Mutating a minibinder against Armadillo repeat-containing protein 8

The target is Armadillo repeat-containing protein 8 from Rotaria magnacalcarata.

Target sequence: MNYCISMLDHRETIIAKRTLLSTLCHCAYNIDMIVYMKNNLLLKRLLLKMSEPDDSEISFNSYRILAIIMNEEDIKTSANGCKIVSLFYIYFISMIDDSIQIMALDSLLHSLKSLVQHEQIKIELINKETIPLLIRCVIEANFQKTKIQQYALATSLTLSFNDEALKVLEKDVNFMNHLKVLENSTEENIQRAANHLL

Starting binder: MTLKEMLEELEKRGPEASKDEHFEAIVESGKMLEAGKVSLEEVEKFIKKVVKVFKENTDDKEDLQDLKTLADAYIKALKIQFGNN

Backbone model:
Amino acid sequence: MNYCISMLDHRETIIAKRTLLSTLCHCAYNIDMIVYMKNNLLLKRLLLKMSEPDDSEISFNSYRILAIIMNEEDIKTSANGCKIVSLFYIYFISMIDDSIQIMALDSLLHSLKSLVQHEQIKIELINKETIPLLIRCVIEANFQKTKIQQYALATSLTLSFNDEALKVLEKDVNFMNHLKVLENSTEENIQRAANHLL
Amino acid sequence: MTLKEMLEELEKRGPEASKDEHFEAIVESGKMLEAGKVSLEEVEKFIKKVVKVFKENTDDKEDLQDLKTLADAYIKALKIQFGNN
């Protein structure tokens, strides 16, 4: 971990930076690694600097990590919440209908699931009309029993604690009907999330 | 392009393949794992072979140490996300 962060602070090539950020993204599936990254102020500063669009892969992966490690204060500073939601929305619409890019959608939703815990982010997701995309990930046949569906459902559950987001979710008859199906799912995480939303 | 084809390309280029080209192969193998095209075991074996190829073709000890260290970190990170019991 310290090696990867140290190398990001040095002026490395684009290819080296892509590799280091990919390494950190894979680490962000472990709670001990997430805690370590949250406590590293140098990393947050480096990720914010690298989120500038010199390279789309570097920018996207920097925001994937920031989505997991930023706290409420980080979200409020310099419109970081608006920037990260805007970028995630652009990637979401490009991925959900593309037979090749859809393979990365679970990675996007893994980060979004963490990011959505912040109330400011819920507001930004409503304003960007991201909720219909989440609904598609929950109800469409190609997403059933996938990590994409699991993360989208978890994100929707967290969103539902905001009254405006809940109204959008409840008005979608297809979503609500599909939750009744998922309430009986053999996938435990999916069953529990669907039951809580109903 | 398969993991075998990527390794063969690095082998054919020998000393002409840069450290960054070895990094690119490592990341591409991780993307193939994310896509479900290859297994974690296949990717780990591939990454170790990529490091061996670079070791055989480079005189730059700092570059070799950089590749070894990052490859080891990348394998550990893949095991965090995709590790089986």

All structures here are computed rather than measured, so read every effect on binding as a prediction.

1. What does Thr69→Trp do in the binder's fourth helix? By the model, it makes binding less likely than in the starting design. Threonine rests against target Tyr3, and tryptophan keeps that contact while also reaching target Cys4. The added contact does not explain the setback, and threonine stays.

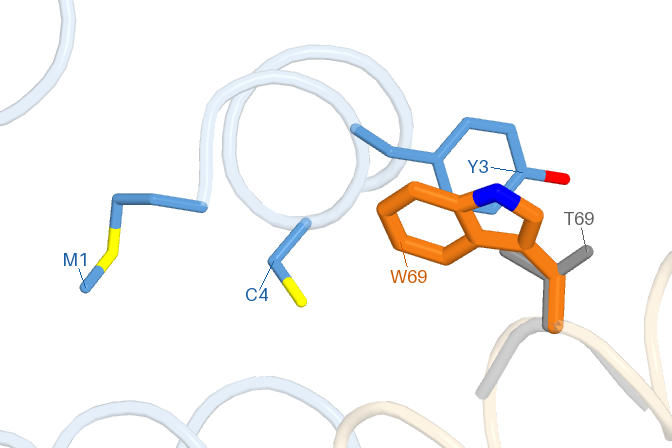
Thr69→Trp, with the old side chain gray, the new one orange, and target Met1, Tyr3 and Cys4 blue. Each close-up shows one of several predicted models, with close polar atoms joined by dashes; a bond that most other predictions lack is treated as absent in the text.

2. How does the starting design respond to His22→Tyr in its second helix? It becomes less likely to bind, the model says. Neither side chain keeps up any contact with the target, so the interface offers no explanation. The mutation is dropped.

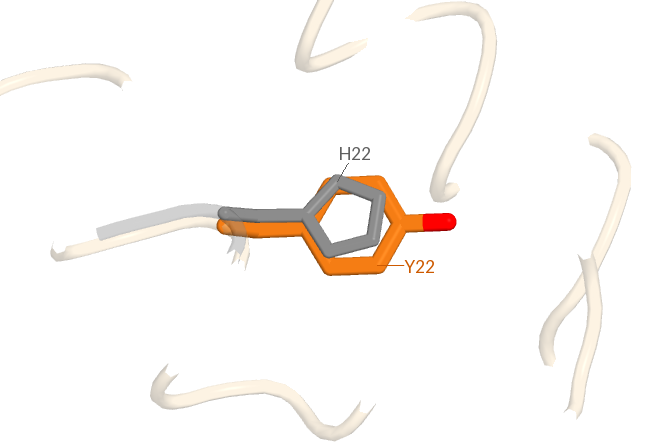
His22→Tyr, with no target residue near enough to draw.

3. What follows from pairing Val27→Ile in the second helix with Gln81→Ala in the fourth? Binding is predicted to be far less likely, and neither is kept. Binder residue 27 shifts from target Thr19 to Arg18. Alanine still touches target His26 but cannot make glutamine's hydrogen bonds to His26 and Tyr29, and binder Tyr74 also loses its hydrogen bond to His26. These polar losses may be the cost, though either mutation could be responsible.

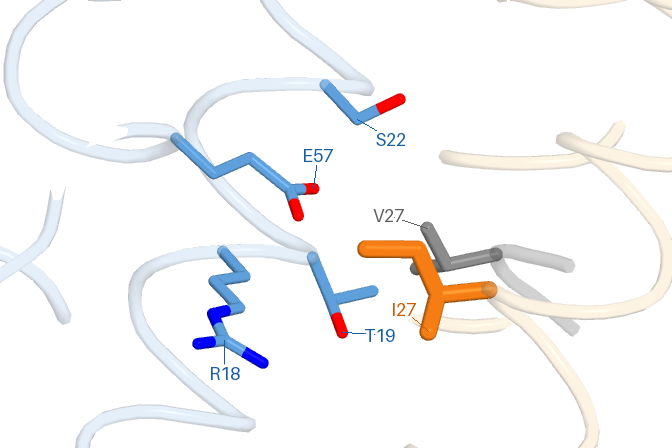
Val27→Ile beside target Arg18, Thr19, Ser22 and Glu57.

4. How do Ala73→Leu and Tyr74→His fare together in the fourth helix? The model rates this design less likely to bind than the start, which stands. Leucine meets target Tyr3 and Cys4, where alanine only grazed Cys4 and Thr23. Histidine trades tyrosine's hydrogen bonds to target Ser22 and His26 for a bond to Thr23, and no longer lies against His26. Its shorter reach may outweigh whatever leucine adds.

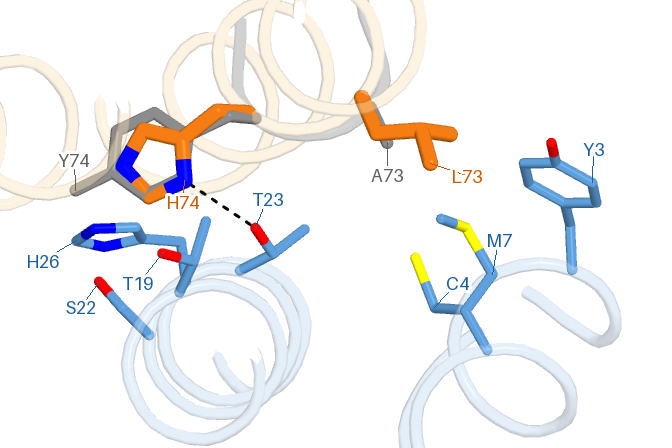
Ala73→Leu and Tyr74→His among target Tyr3, Cys4, Ser22, Thr23 and His26.

5. What about Lys19→Tyr in the second helix with Asp60→Asn in a loop? The modelled likelihood of binding falls sharply, and both are discarded. Unlike lysine, tyrosine engages target Arg11 and hydrogen bonds to it, while binder residue 60 has no lasting contact in either form. Binder Asp66 gains a salt bridge to Arg11, but binder Asp20 leaves target Thr13 and binder Phe23 leaves target Ala16. This may be a poor exchange.

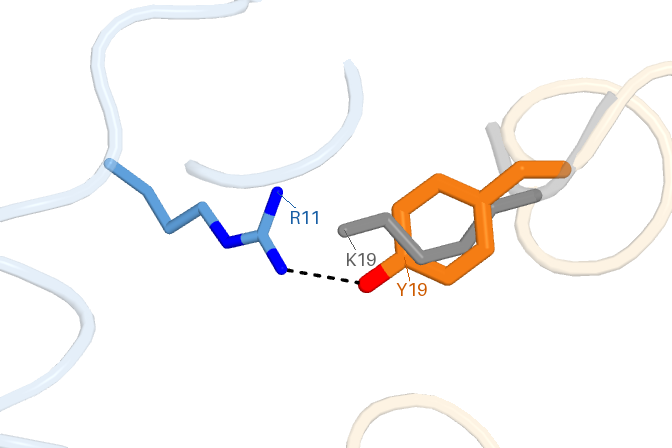
Lys19→Tyr next to target Arg11.

6. What is the effect of Phe23→Lys in the second helix? By the model, the design is about as likely to bind as the start, which remains the best design so far. Phenylalanine lies against target Ala16 and Thr19, whereas lysine merely brushes those residues and Ile15. The aromatic ring therefore seems dispensable.

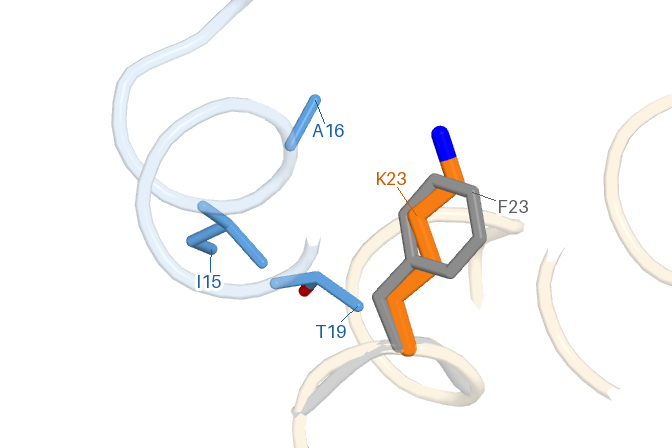
Phe23→Lys near target Ile15, Ala16 and Thr19.

7. Where do Ile80→Leu and Gln81→Glu, both in the fourth helix, leave the binder? It is less likely to bind in the model, so neither is adopted. Leucine keeps isoleucine's contacts with target Cys27 and Asn30 but loses Tyr29. Glutamate retains the hydrogen bond to target His26 but not that to Tyr29. Each mutation loosens the hold on Tyr29, a plausible shared cause.

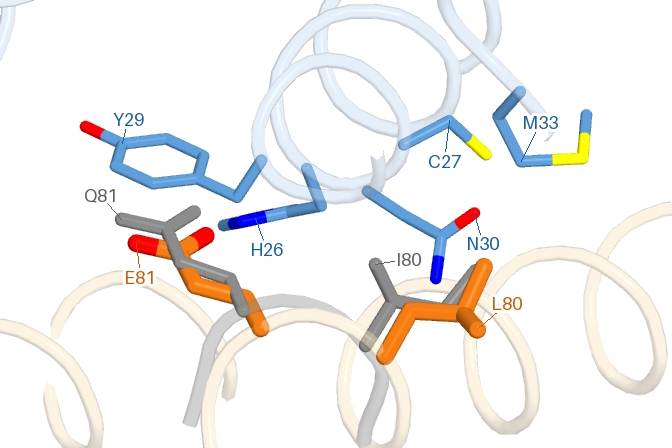
Ile80→Leu and Gln81→Glu with target His26, Cys27, Tyr29, Asn30 and Met33.

8. What does Leu70→Val do in the fourth helix? The model finds binding more likely, making this the best design so far. Leucine touches target Thr19 and Leu20; valine keeps Leu20 and exchanges Thr19 for Met7, which binder Asp66 now also meets. The shorter hydrophobic side chain may let the helix settle more comfortably against this nonpolar patch.

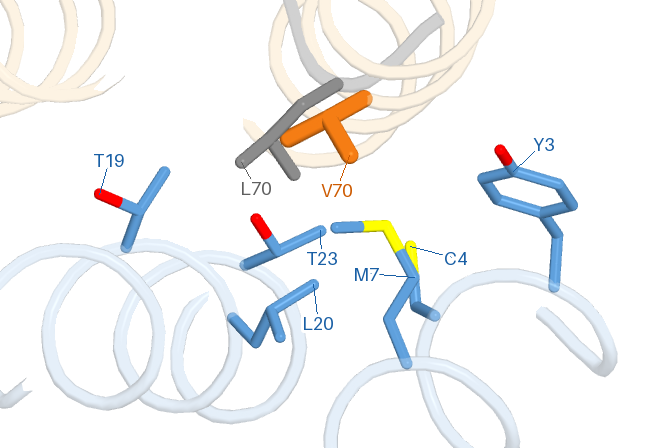
Leu70→Val among target Met7, Thr19, Leu20 and their neighbours.

9. With Val70 in place, what comes of Gln65→Lys and Gln81→Arg in the same helix? This design is more likely to bind, by the model, and both mutations carry forward. Binder residue 65 only skims target Tyr3 before and after. In the preceding design, Gln81 hydrogen bonds to target His26 and leans on Tyr29; arginine lies against both and hydrogen bonds to them and to target Ser107. Its length and guanidinium group probably account for the gain despite the like charge of nearby target Arg64, though the mutations are not tested separately.

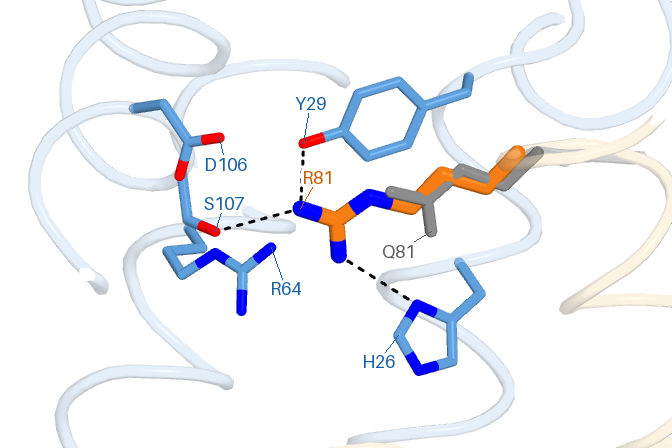
Gln81→Arg with target His26, Tyr29, Arg64, Asp106 and Ser107.

10. How does Asp20→Pro in the second helix compare with the best design so far? It is predicted to be much less likely to bind, and aspartate stays. Proline preserves contact with target Thr13 and Ile15, but the hydrogen bond to Thr13 disappears, and binder Ile80 slips off target Tyr29. The missing bond or proline's constraint on the backbone could be to blame.

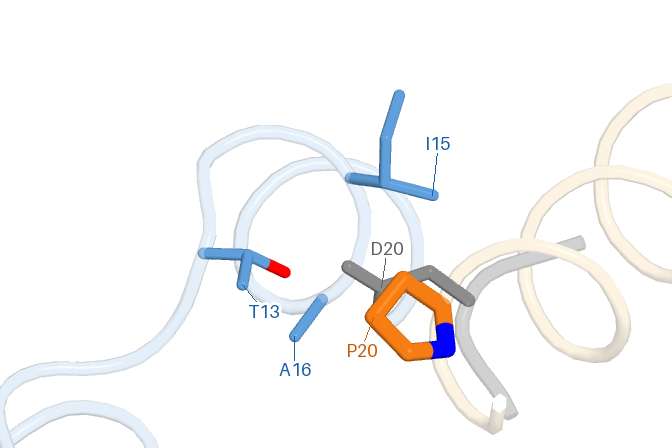
Asp20→Pro beside target Thr13, Ile15 and Ala16.

11. What happens with Phe23→Gly in the second helix and Leu78→Met in the fourth? The model makes binding far less likely, and the pair is set aside. Glycine gives up phenylalanine's close fit with target Ala16 and Thr19, and methionine scarcely reaches target His26, where leucine sat. Since lysine is tolerated at binder position 23, losing the ring is an unlikely explanation alone. Glycine may destabilize the helix, or the loss at His26 may matter.

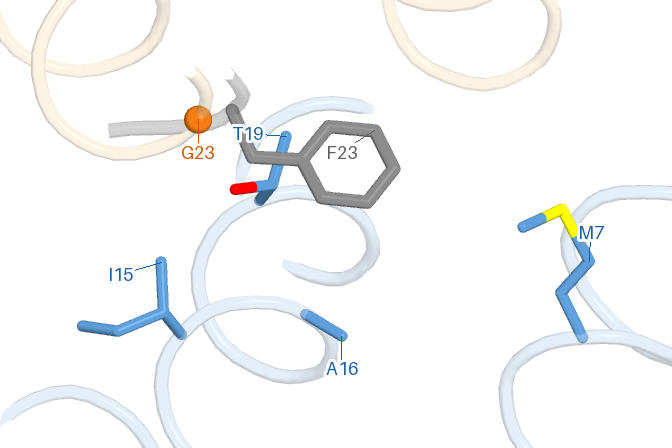
Phe23→Gly near target Met7, Ile15, Ala16 and Thr19.

12. What results from combining Asp20→Ser with Arg81→Lys? The predicted chance of binding drops steeply, so neither is retained. Serine still hydrogen bonds to target Thr13 but loses aspartate's packing against Thr13 and Ile15. Lysine keeps the bond to target Ser107 and stays near positively charged Arg64, yet lacks arginine's bonds to target His26 and Tyr29. Binder Tyr74 loses its bond to His26 too. Charge alone seems not to replace arginine, although serine may share the blame.

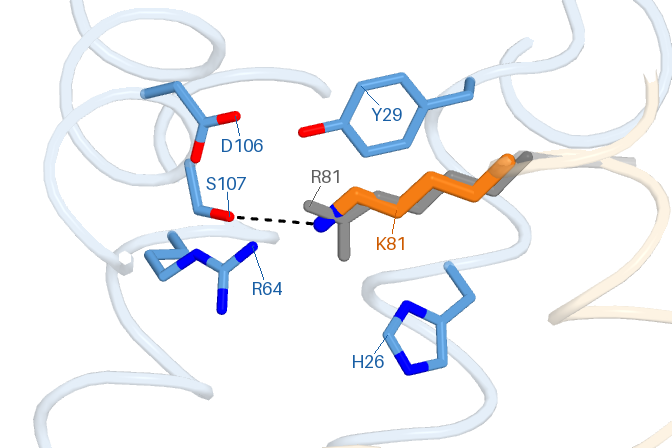
Arg81→Lys with target His26, Tyr29, Arg64, Asp106 and Ser107.

13. How does the binder take Tyr74→Ser? It is less likely to bind, according to the model, and tyrosine remains. Tyrosine spans target Ser22, Thr23 and His26, hydrogen bonding to Ser22 and His26, while serine hardly reaches Thr23. As with histidine earlier, the replacement is polar but apparently too short to cover this stretch of target helix.

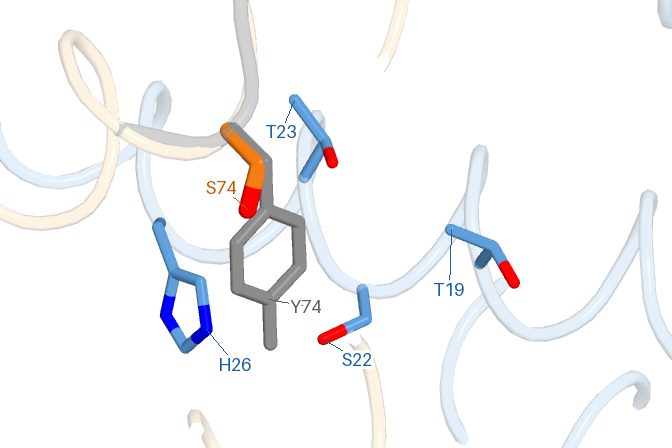
Tyr74→Ser opposite target Thr19, Ser22, Thr23 and His26.

14. What does Ala77→Leu bring to the fourth helix? Binding becomes far less likely in the model, and the mutation is rejected. Alanine sits against target Thr23 and His26; leucine keeps Thr23 but leaves His26 for Cys27 and Met33. Binder Val70 loses target Leu20, binder Ile80 loses target Tyr29, and binder Arg81 loses its bond to target Ser107. Losses so widely spread suggest that the extra bulk pushes the helix out of position.

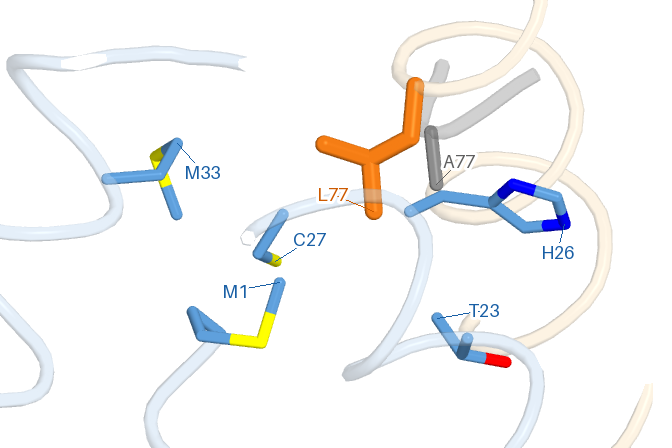
Ala77→Leu among target Thr23, His26, Cys27 and Met33.

15. What happens when Ala73→Leu accompanies Ala77→Gly? The model judges the design more likely to bind than the best design so far, and both are kept. Leucine replaces alanine's glancing contacts with a close fit against target Met1, Cys4, Thr23 and Cys27. Glycine only grazes target His26 and Cys27, where alanine rested on Thr23 and His26. Binder Lys76 gains target Met33, though binder Tyr74 loses its bond to target Ser22. Glycine may make room for leucine to fill a largely nonpolar patch, but neither can be credited alone.

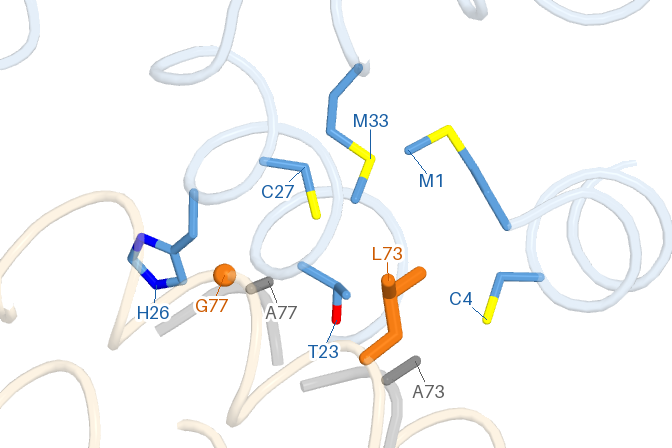
Ala73→Leu and Ala77→Gly with target Met1, Cys4, Thr23, His26, Cys27 and Met33.

The best design overall carries Gln65→Lys, Leu70→Val, Ala73→Leu, Ala77→Gly and Gln81→Arg. By the model, it is far more likely to bind than the start, and its interface is predicted with confidence.

Final binder: MTLKEMLEELEKRGPEASKDEHFEAIVESGKMLEAGKVSLEEVEKFIKKVVKVFKENTDDKEDLKDLKTVADLYIKGLKIRFGNN

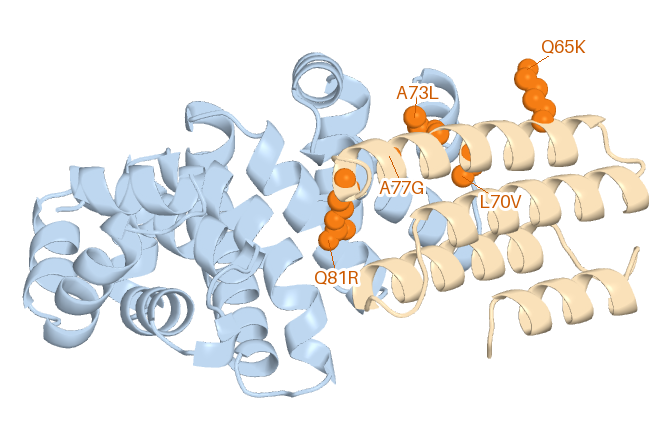
The final complex, with the target pale blue, the binder pale orange and the mutated side chains as orange spheres.

The predictions favor a binder whose fourth helix carries most of the interface. They prefer compact, hydrophobic valine at position 70 against target Met7 and Leu20, and leucine at 73 paired with glycine at 77 near target Cys27. Tyrosine suits position 74, joining binder Leu78 at target His26, while binder Ile80 covers target Tyr29, Asn30 and Met33. At 81 they point to arginine, which in the final design hydrogen bonds to target His26, Tyr29 and Ser107 and forms a salt bridge with target Asp106.

On the second helix, the favored design keeps binder Asp20 on target Thr13 and Ile15, binder Val27 on target Thr19, and binder Lys31 paired with target Glu57; position 23 appears to accept phenylalanine or lysine. The predictions argue against proline at binder position 20, tyrosine at 22, tryptophan at 69, a short side chain at 74 and a bulky one at 77. They also caution against reaching for target Arg11 at the expense of the hold on Thr13.